Q: What is the target, and where is its site?

A: It is an arthropod beta-N-acetylhexosaminidase, possibly just one domain. The site spans helices, strands and loops, mixing hydrophobic and charged side chains. All structures and outcomes here are computed predictions, with no laboratory measurement behind them.

Q: The target sequence is: MDQLEDFHKLVHLDLKGAPPRMSYYEQIFPIISSFGATGLLVEYEDMFPYHDKLAHLKTPHAYTREDILKLHELAAKSNLIIIPLMQTFGHFEFVLKHDENRAVREVESYPNTLCPTHPDSFPLVTELLTQIMNLHLIDKYLHIGADEVGISLGY

The starting antibody Fv, numbered sequentially along each chain, is: VH: QVQLVESGPEMRKPGESLKISCKTSGYAFTFSWIAWVRQLPGKGLQWMGIIFPGDSDTRYHPSVQGHVTMSTDSSLTTAYLQWSSLKASDTGIYYCARGLTHTRPENAYQSWGQGTLVTVSS VL: DIQLTQSPDSLAVSLGERATINCKSSQSLLDKYAEINLLAWYQHKSGQPPKLLFFWAKYQFSGVSDRFSGSGSGTDFTLTIDNLQAEDVALYYCQHAYELPLNFGQGTKLEIK

Co-folded model of the target and the binder:
Amino acid sequence: MDQLEDFHKLVHLDLKGAPPRMSYYEQIFPIISSFGATGLLVEYEDMFPYHDKLAHLKTPHAYTREDILKLHELAAKSNLIIIPLMQTFGHFEFVLKHDENRAVREVESYPNTLCPTHPDSFPLVTELLTQIMNLHLIDKYLHIGADEVGISLGY
Amino acid sequence: QVQLVESGPEMRKPGESLKISCKTSGYAFTFSWIAWVRQLPGKGLQWMGIIFPGDSDTRYHPSVQGHVTMSTDSSLTTAYLQWSSLKASDTGIYYCARGLTHTRPENAYQSWGQGTLVTVSS
Amino acid sequence: DIQLTQSPDSLAVSLGERATINCKSSQSLLDKYAEINLLAWYQHKSGQPPKLLFFWAKYQFSGVSDRFSGSGSGTDFTLTIDNLQAEDVALYYCQHAYELPLNFGQGTKLEIK
């Protein structure tokens, strides 16, 4: 059926907490590919190697640039596309929990929702997207997580 | 298992039209760039251009711009290369190739078709 | 357009020895954001399609023997084949992935001496 070739079997890699080492991916990517997976949906949150004005967002155990490049290498070896997921609206706690970003909260005491009208909100989101896109070599697709269920199923 | 299967050998005369195909399977067709690369007699590999099946974004090498047309049919997971008027100098082997798993047009090619021999002679 | 010049054009090396193929780019292939060099190496044997050996200059692709290595940065890149085997007889091409058009080098023919 023509529509079946557009169907993607994405495996969600949720990196909250302790991100796996690359050696785990060396073992598991061939296996998930053999079960018919065609891609990875990678949810970094604070496990991405943010830099410069976003450096405060990453945890001490976040992946390095070299880790992200290795992830791409391993995914390519198993014919898995990578689609990064960045939560940008009501699931923005990994950014808004930091006091440096208190001013862009929708409600100052409630750090999970971005104030869309604050003059610093778009620059913050734009920089996040830019850093992710540049390291993932992306021109066509990025998952922004506006509705975590609807977007994850929208292939 | 990723496969790119090209159409069979073609013989034509100068001025004739031709459309060759590259049938793909085993990967997400609409999310990877497909390139056409040729090898003319006595020459090395020559990049001809790329197409992104998801939105039909197409980029040609200047040396073939206006001479060939690239297209895709997502329902058939197939890429096409076509000429409206062949030249004897088009004789060569034509490969389709799939880019790495990122969506930037600047790419290396991880999977290749077997090649289609096109012979154009009087 | 970026020009890639390979050297030598042709190379004969004894079995078990080391073969070295160079690729020089007319401009730097370093991507400043990802800090990777956007160069690939291919092996092309007669009667077969090209086979990807390395991408991003030094990143080995699937199914490639550890006897092969890719190195270099900026404008100067090297493909090295240790312990040369008869099966390594082929044409070798570099290709950049920096900006369109994605030109190949002219190729290097590797033979057994």

What does light Y59→L do?

A: The modelled interface improves. This CDR-L2 residue trades packing on target L69 for packing on target E73. A smaller, nonaromatic side chain may fit that helix better. The swap enters the working design.

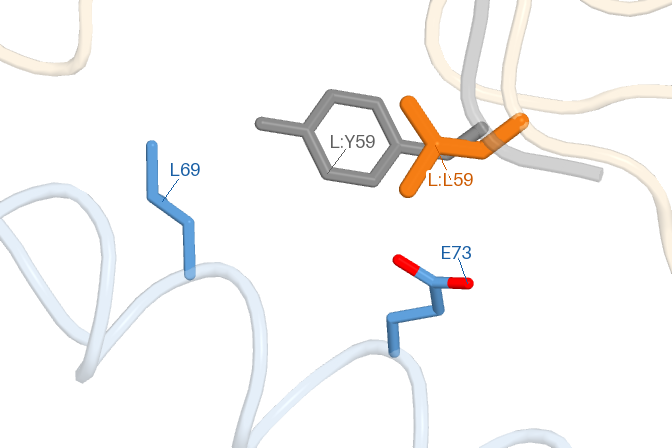
Light Y59→L near target L69 and E73, with the old side chain gray, the new one orange and target residues blue. Dashes in these pictures mark polar contacts in a single prediction; only those that persist from model to model count as bonds in the text.

Q: What about heavy T103→S / light Y33→D?

A: Predicted affinity falls sharply, and no reliable pose emerges. Heavy T103, in CDR-H3, hydrogen-bonds to the backbone of target D139 and K140, while light Y33, in CDR-L1, packs on target N134. Losing either the methyl or the ring could matter. Both swaps are dropped.

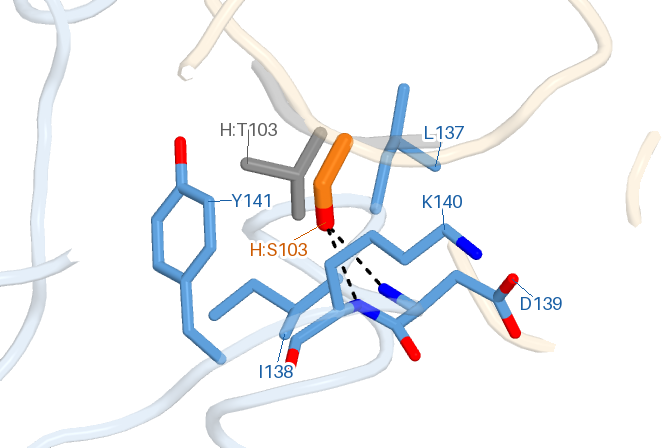
Heavy T103→S beside target D139, K140 and Y141.

Q: And heavy T101→P?

A: It is strongly disfavored by the calculation, which cannot place the antibody confidently. This CDR-H3 threonine packs against target A76, N79, L80 and I81 and hydrogen-bonds to the L80 backbone. Proline has no hydroxyl or backbone NH and may distort the loop. Threonine stays.

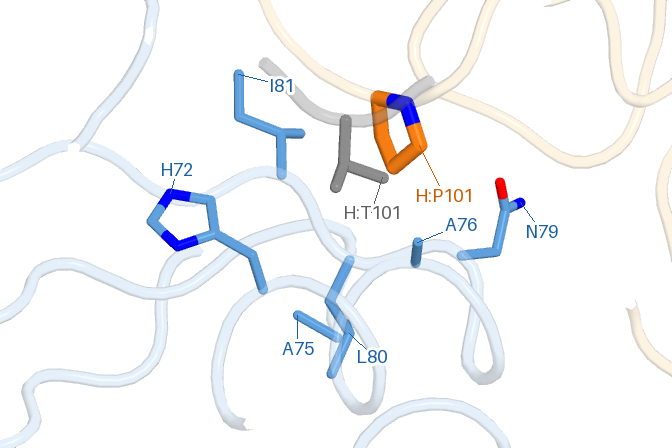
Heavy T101→P near target A76, N79, L80 and I81.

Q: Next door, heavy H102→Q?

A: Predicted affinity is essentially unchanged. Histidine rests on target L137, whereas glutamine only grazes target H72, H136 and L137. Heavy F31 gains packing on target F7, perhaps compensating. The working design keeps histidine.

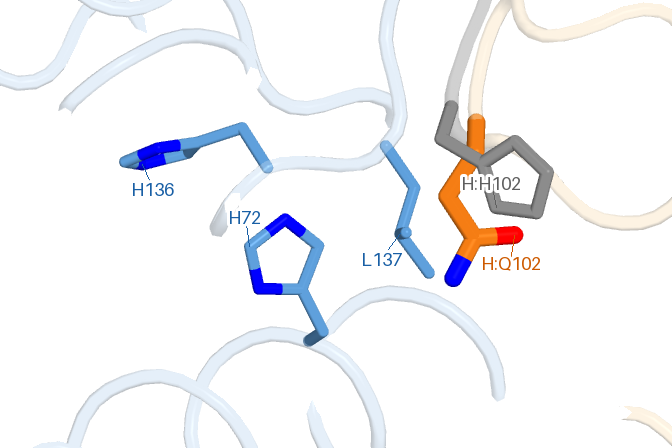
Heavy H102→Q near target H72, H136 and L137.

Q: How does heavy P105→A / light L102→T fare?

A: The modelled interaction gets stronger. Proline packs on target D139; alanine forms a backbone hydrogen bond to it, plausibly through the NH that proline lacks. Heavy W33 also bonds to D139, though heavy R98, T103 and R104 each lose a hydrogen bond, and heavy E106 nears D139's like charge. Light position 102, in CDR-L3, has no lasting target contact either way, but neither swap is isolated. Both carry forward.

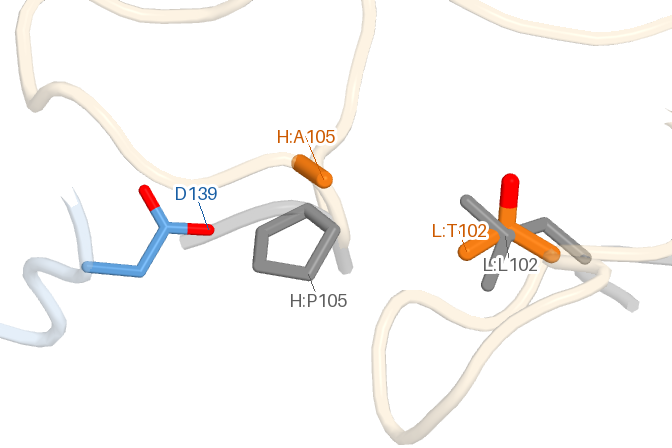
Heavy P105→A / light L102→T, with target D139 drawn.

Q: What happens with heavy D57→F?

A: It is predicted to bind worse. The CDR-H2 aspartate forms a salt bridge with target K140, while phenylalanine finds no stable partner. Heavy W33 also loses its bond to target D139. Small gains elsewhere apparently cannot replace the charge pair, so aspartate stays.

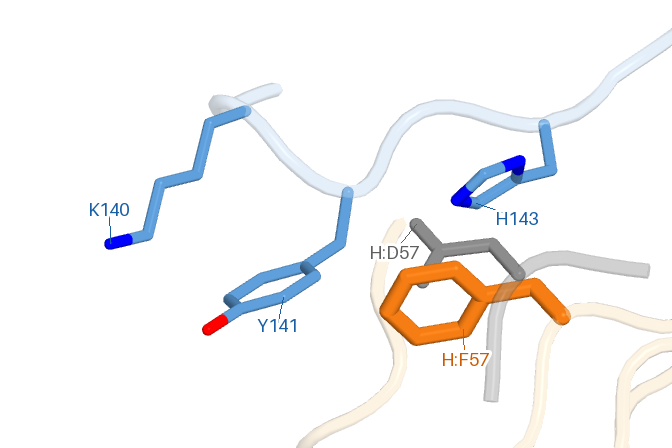
Heavy D57→F near target K140 and Y141.

Q: And heavy D55→S / light Y33→E?

A: The modelled interface deteriorates badly, leaving no dependable pose. The pair removes the other aspartate bridging to target K140 and the ring against target N134. Either loss could be responsible, and neither swap is kept.

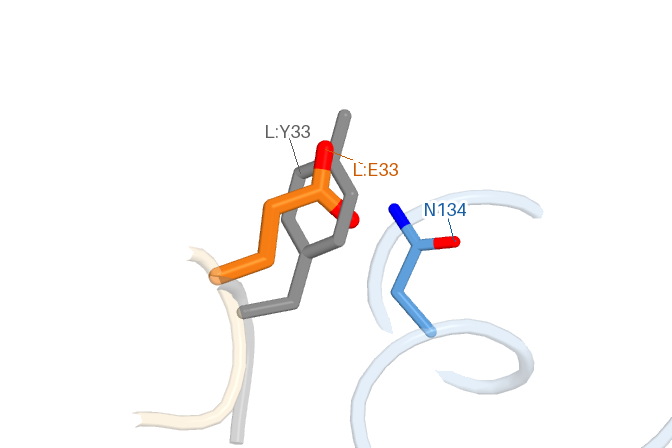
Light Y33→E near target N134, with the variant laid onto the earlier design's pose.

Q: What does the round with heavy F52→I / heavy R59→L show?

A: Predicted affinity drops steeply, and the placement becomes uncertain. Both sit in CDR-H2, where F52 packs on target K140 and Y141 and R59 makes no consistent contact. Losing the flat ring is a plausible cause, though arginine could matter indirectly. Both are discarded.

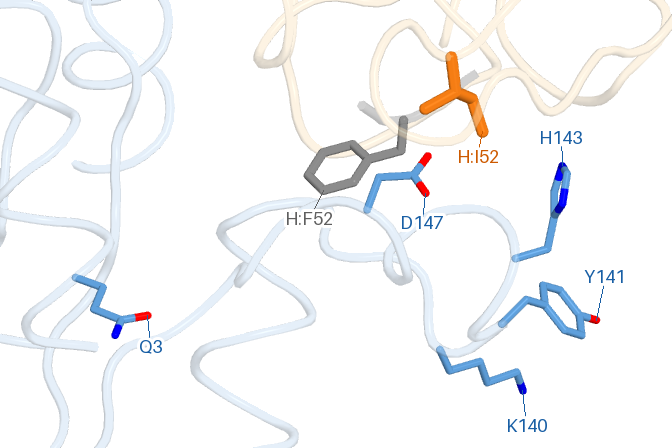
Heavy F52→I near target K140 and Y141.

Q: What about heavy A105→E?

A: The modelled interaction gets much weaker. The backbone bond to target D139 survives, but glutamate puts a negative charge beside that aspartate, suggesting repulsion. Heavy W33 loses its bond to D139, and heavy T101 its packing on target I81. Alanine remains.

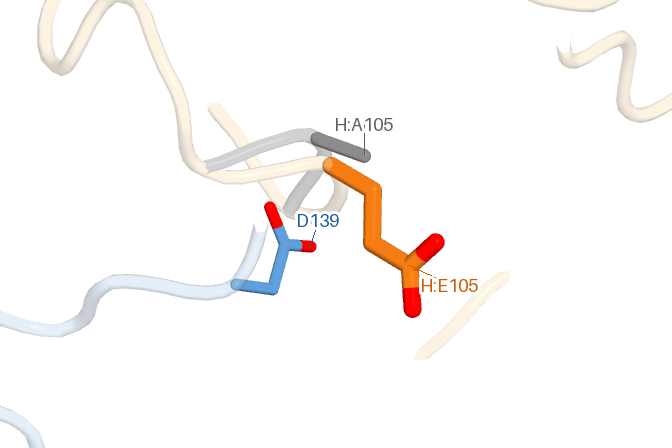
Heavy A105→E beside target D139.

Q: And light Y33→D by itself?

A: It is predicted to bind far worse, with no trustworthy pose. A short, charged side chain probably cannot replace the ring against target N134. This swap alone could account for the earlier result with heavy T103→S, leaving that serine's effect unknown. Tyrosine stays.

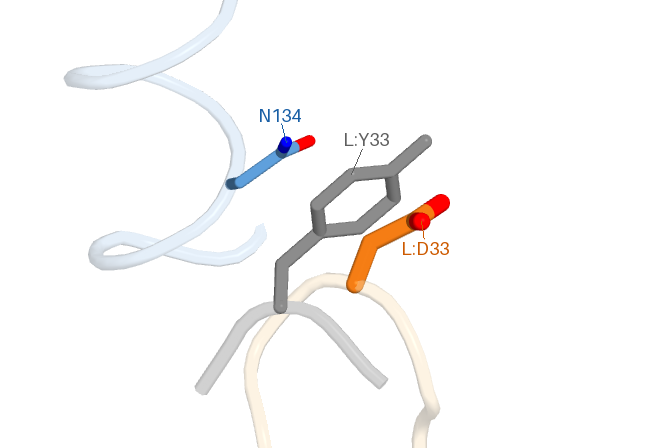
Light Y33→D near target N134.

Q: How about heavy F52→L / heavy R104→A?

A: The calculation heavily disfavors the pair and settles on no clear pose. It removes the ring against target K140 and Y141, plus the long CDR-H3 side chain lying on target L137. Lost packing is a likely cause, but the blame cannot be divided. Neither is adopted.

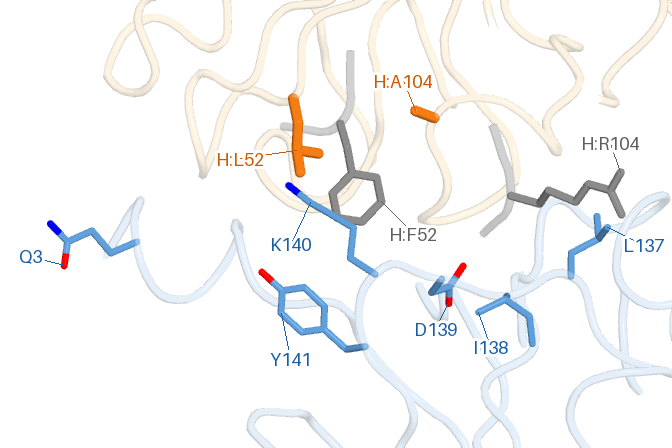
Heavy F52→L / heavy R104→A near target L137, K140 and Y141.

Q: What comes of heavy A28→S / heavy H102→Q?

A: Predicted affinity rises. In CDR-H1, alanine packs on target I81, while serine brushes target D6, T38 and I81. Glutamine now packs on target H72 and I138 as well as L137. Since it was neutral alone in an earlier background, the gain may come from serine, the combination or the intervening swaps. Both join the working design.

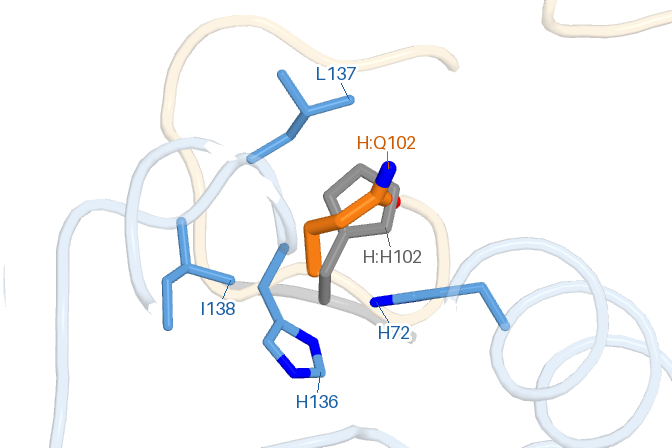
Heavy H102→Q near target H72, L137 and I138.

Q: And heavy A105→L / light D31→E?

A: The modelled interface deteriorates, and the pose shifts. Leucine loses alanine's backbone bond to target D139, while light position 31, in CDR-L1, still touches target L137. Heavy Q102 gains hydrogen bonds, but heavy W33 and T101 lose packing. Leucine's bulk may be responsible, though it is not isolated. Both are dropped.

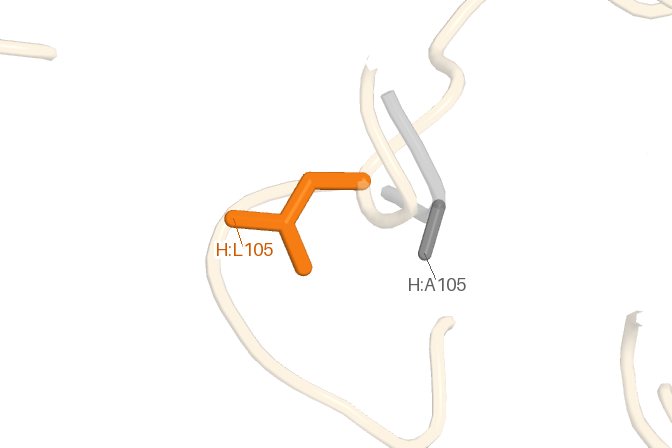
Heavy A105→L, with the old binder laid onto the new pose and no target residue close enough to draw.

Q: What about heavy S28→H / light E35→Y?

A: Predicted affinity falls a long way. Histidine adds packing and hydrogen bonds around target D6 and T38, but heavy F29 and T30 lose contacts with the target's first helix. In CDR-L1, tyrosine still touches target R65 but gives up glutamate's salt bridge. Either loss may outweigh the additions, and the working design stands.

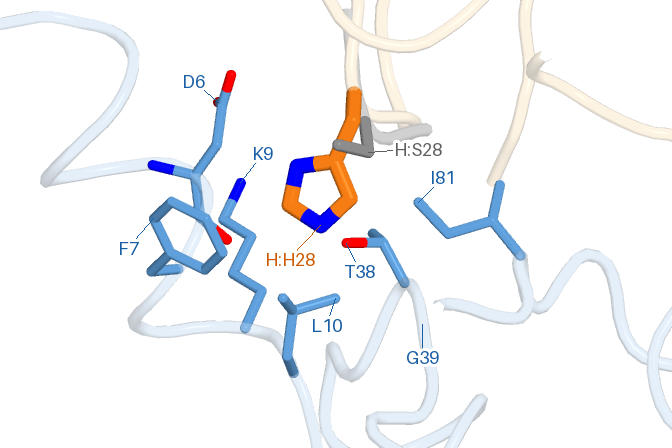
Heavy S28→H near target D6, L10, T38 and I81.

Q: And light Y33→L / light S62→H?

A: The design is predicted to bind much worse and has no convincing pose. Leucine replaces the ring on target N134, and histidine enlarges a CDR-L2 residue that hardly reaches target K77. This fits a need for tyrosine, though histidine may contribute. Neither is retained.

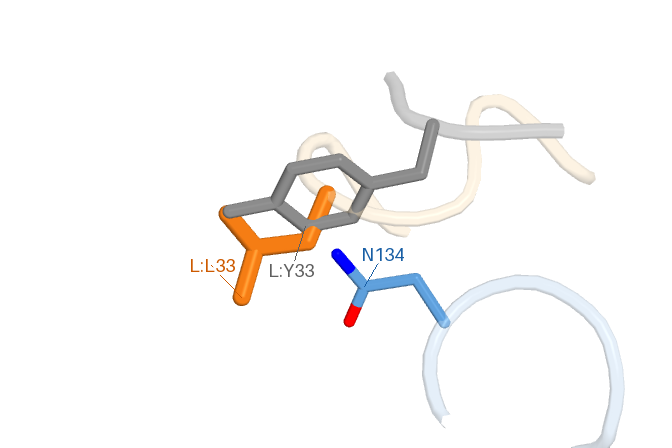
Light Y33→L near target N134.

Q: What does heavy D55→Y do?

A: The modelled interaction weakens greatly. Tyrosine packs on target K140 and Y141 but forfeits the salt bridge. Heavy W33 loses hold of target D139, and heavy Q102 of target L137. Charge seems to matter more than added surface here, so aspartate stays.

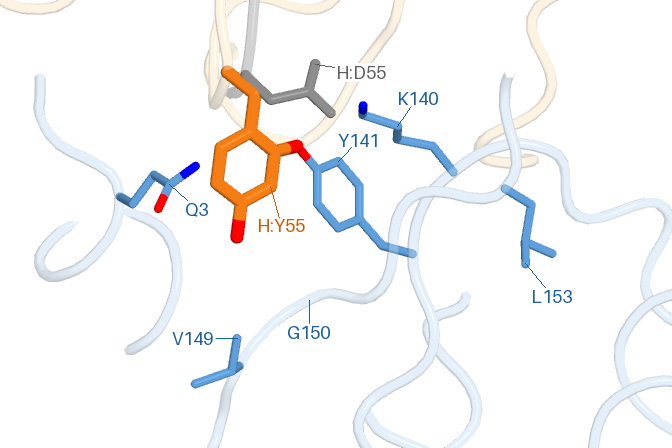
Heavy D55→Y near target K140 and Y141.

Q: Which design is best overall?

A: The one carrying heavy A28→S / heavy H102→Q / heavy P105→A / light Y59→L / light L102→T. It is predicted to bind far better than the start, with moderate confidence in its interface.

Its sequence is: VH: QVQLVESGPEMRKPGESLKISCKTSGYSFTFSWIAWVRQLPGKGLQWMGIIFPGDSDTRYHPSVQGHVTMSTDSSLTTAYLQWSSLKASDTGIYYCARGLTQTRAENAYQSWGQGTLVTVSS VL: DIQLTQSPDSLAVSLGERATINCKSSQSLLDKYAEINLLAWYQHKSGQPPKLLFFWAKLQFSGVSDRFSGSGSGTDFTLTIDNLQAEDVALYYCQHAYELPTNFGQGTKLEIK

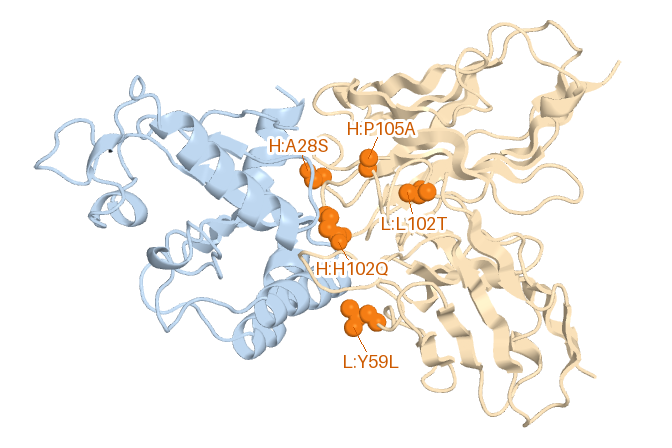
The final complex, with the target pale blue, the binder pale orange and side chains that differ from the start as orange spheres.

Q: What does this target want from a binder?

A: The predictions favor negative charges at heavy D55 and D57 around target K140, and small, neutral heavy A105 offering its backbone to target D139. They favor threonine over proline at heavy 101, near target A76 and I81, tyrosine at light 33 against target N134, and leucine at light 59 beside target E73.

Evidence from paired swaps is less certain, but supports keeping heavy F52's ring on target K140, light E35's charge against target R65, and heavy S28 together with Q102. Heavy F31 and light W56 supply aromatic packing, though neither is varied.

The calculation disfavors an acid at heavy 105 or light 33, and aromatic rings in place of the aspartates at target K140. Extra contacts do not ensure a better prediction when a salt bridge or neighboring packing is lost.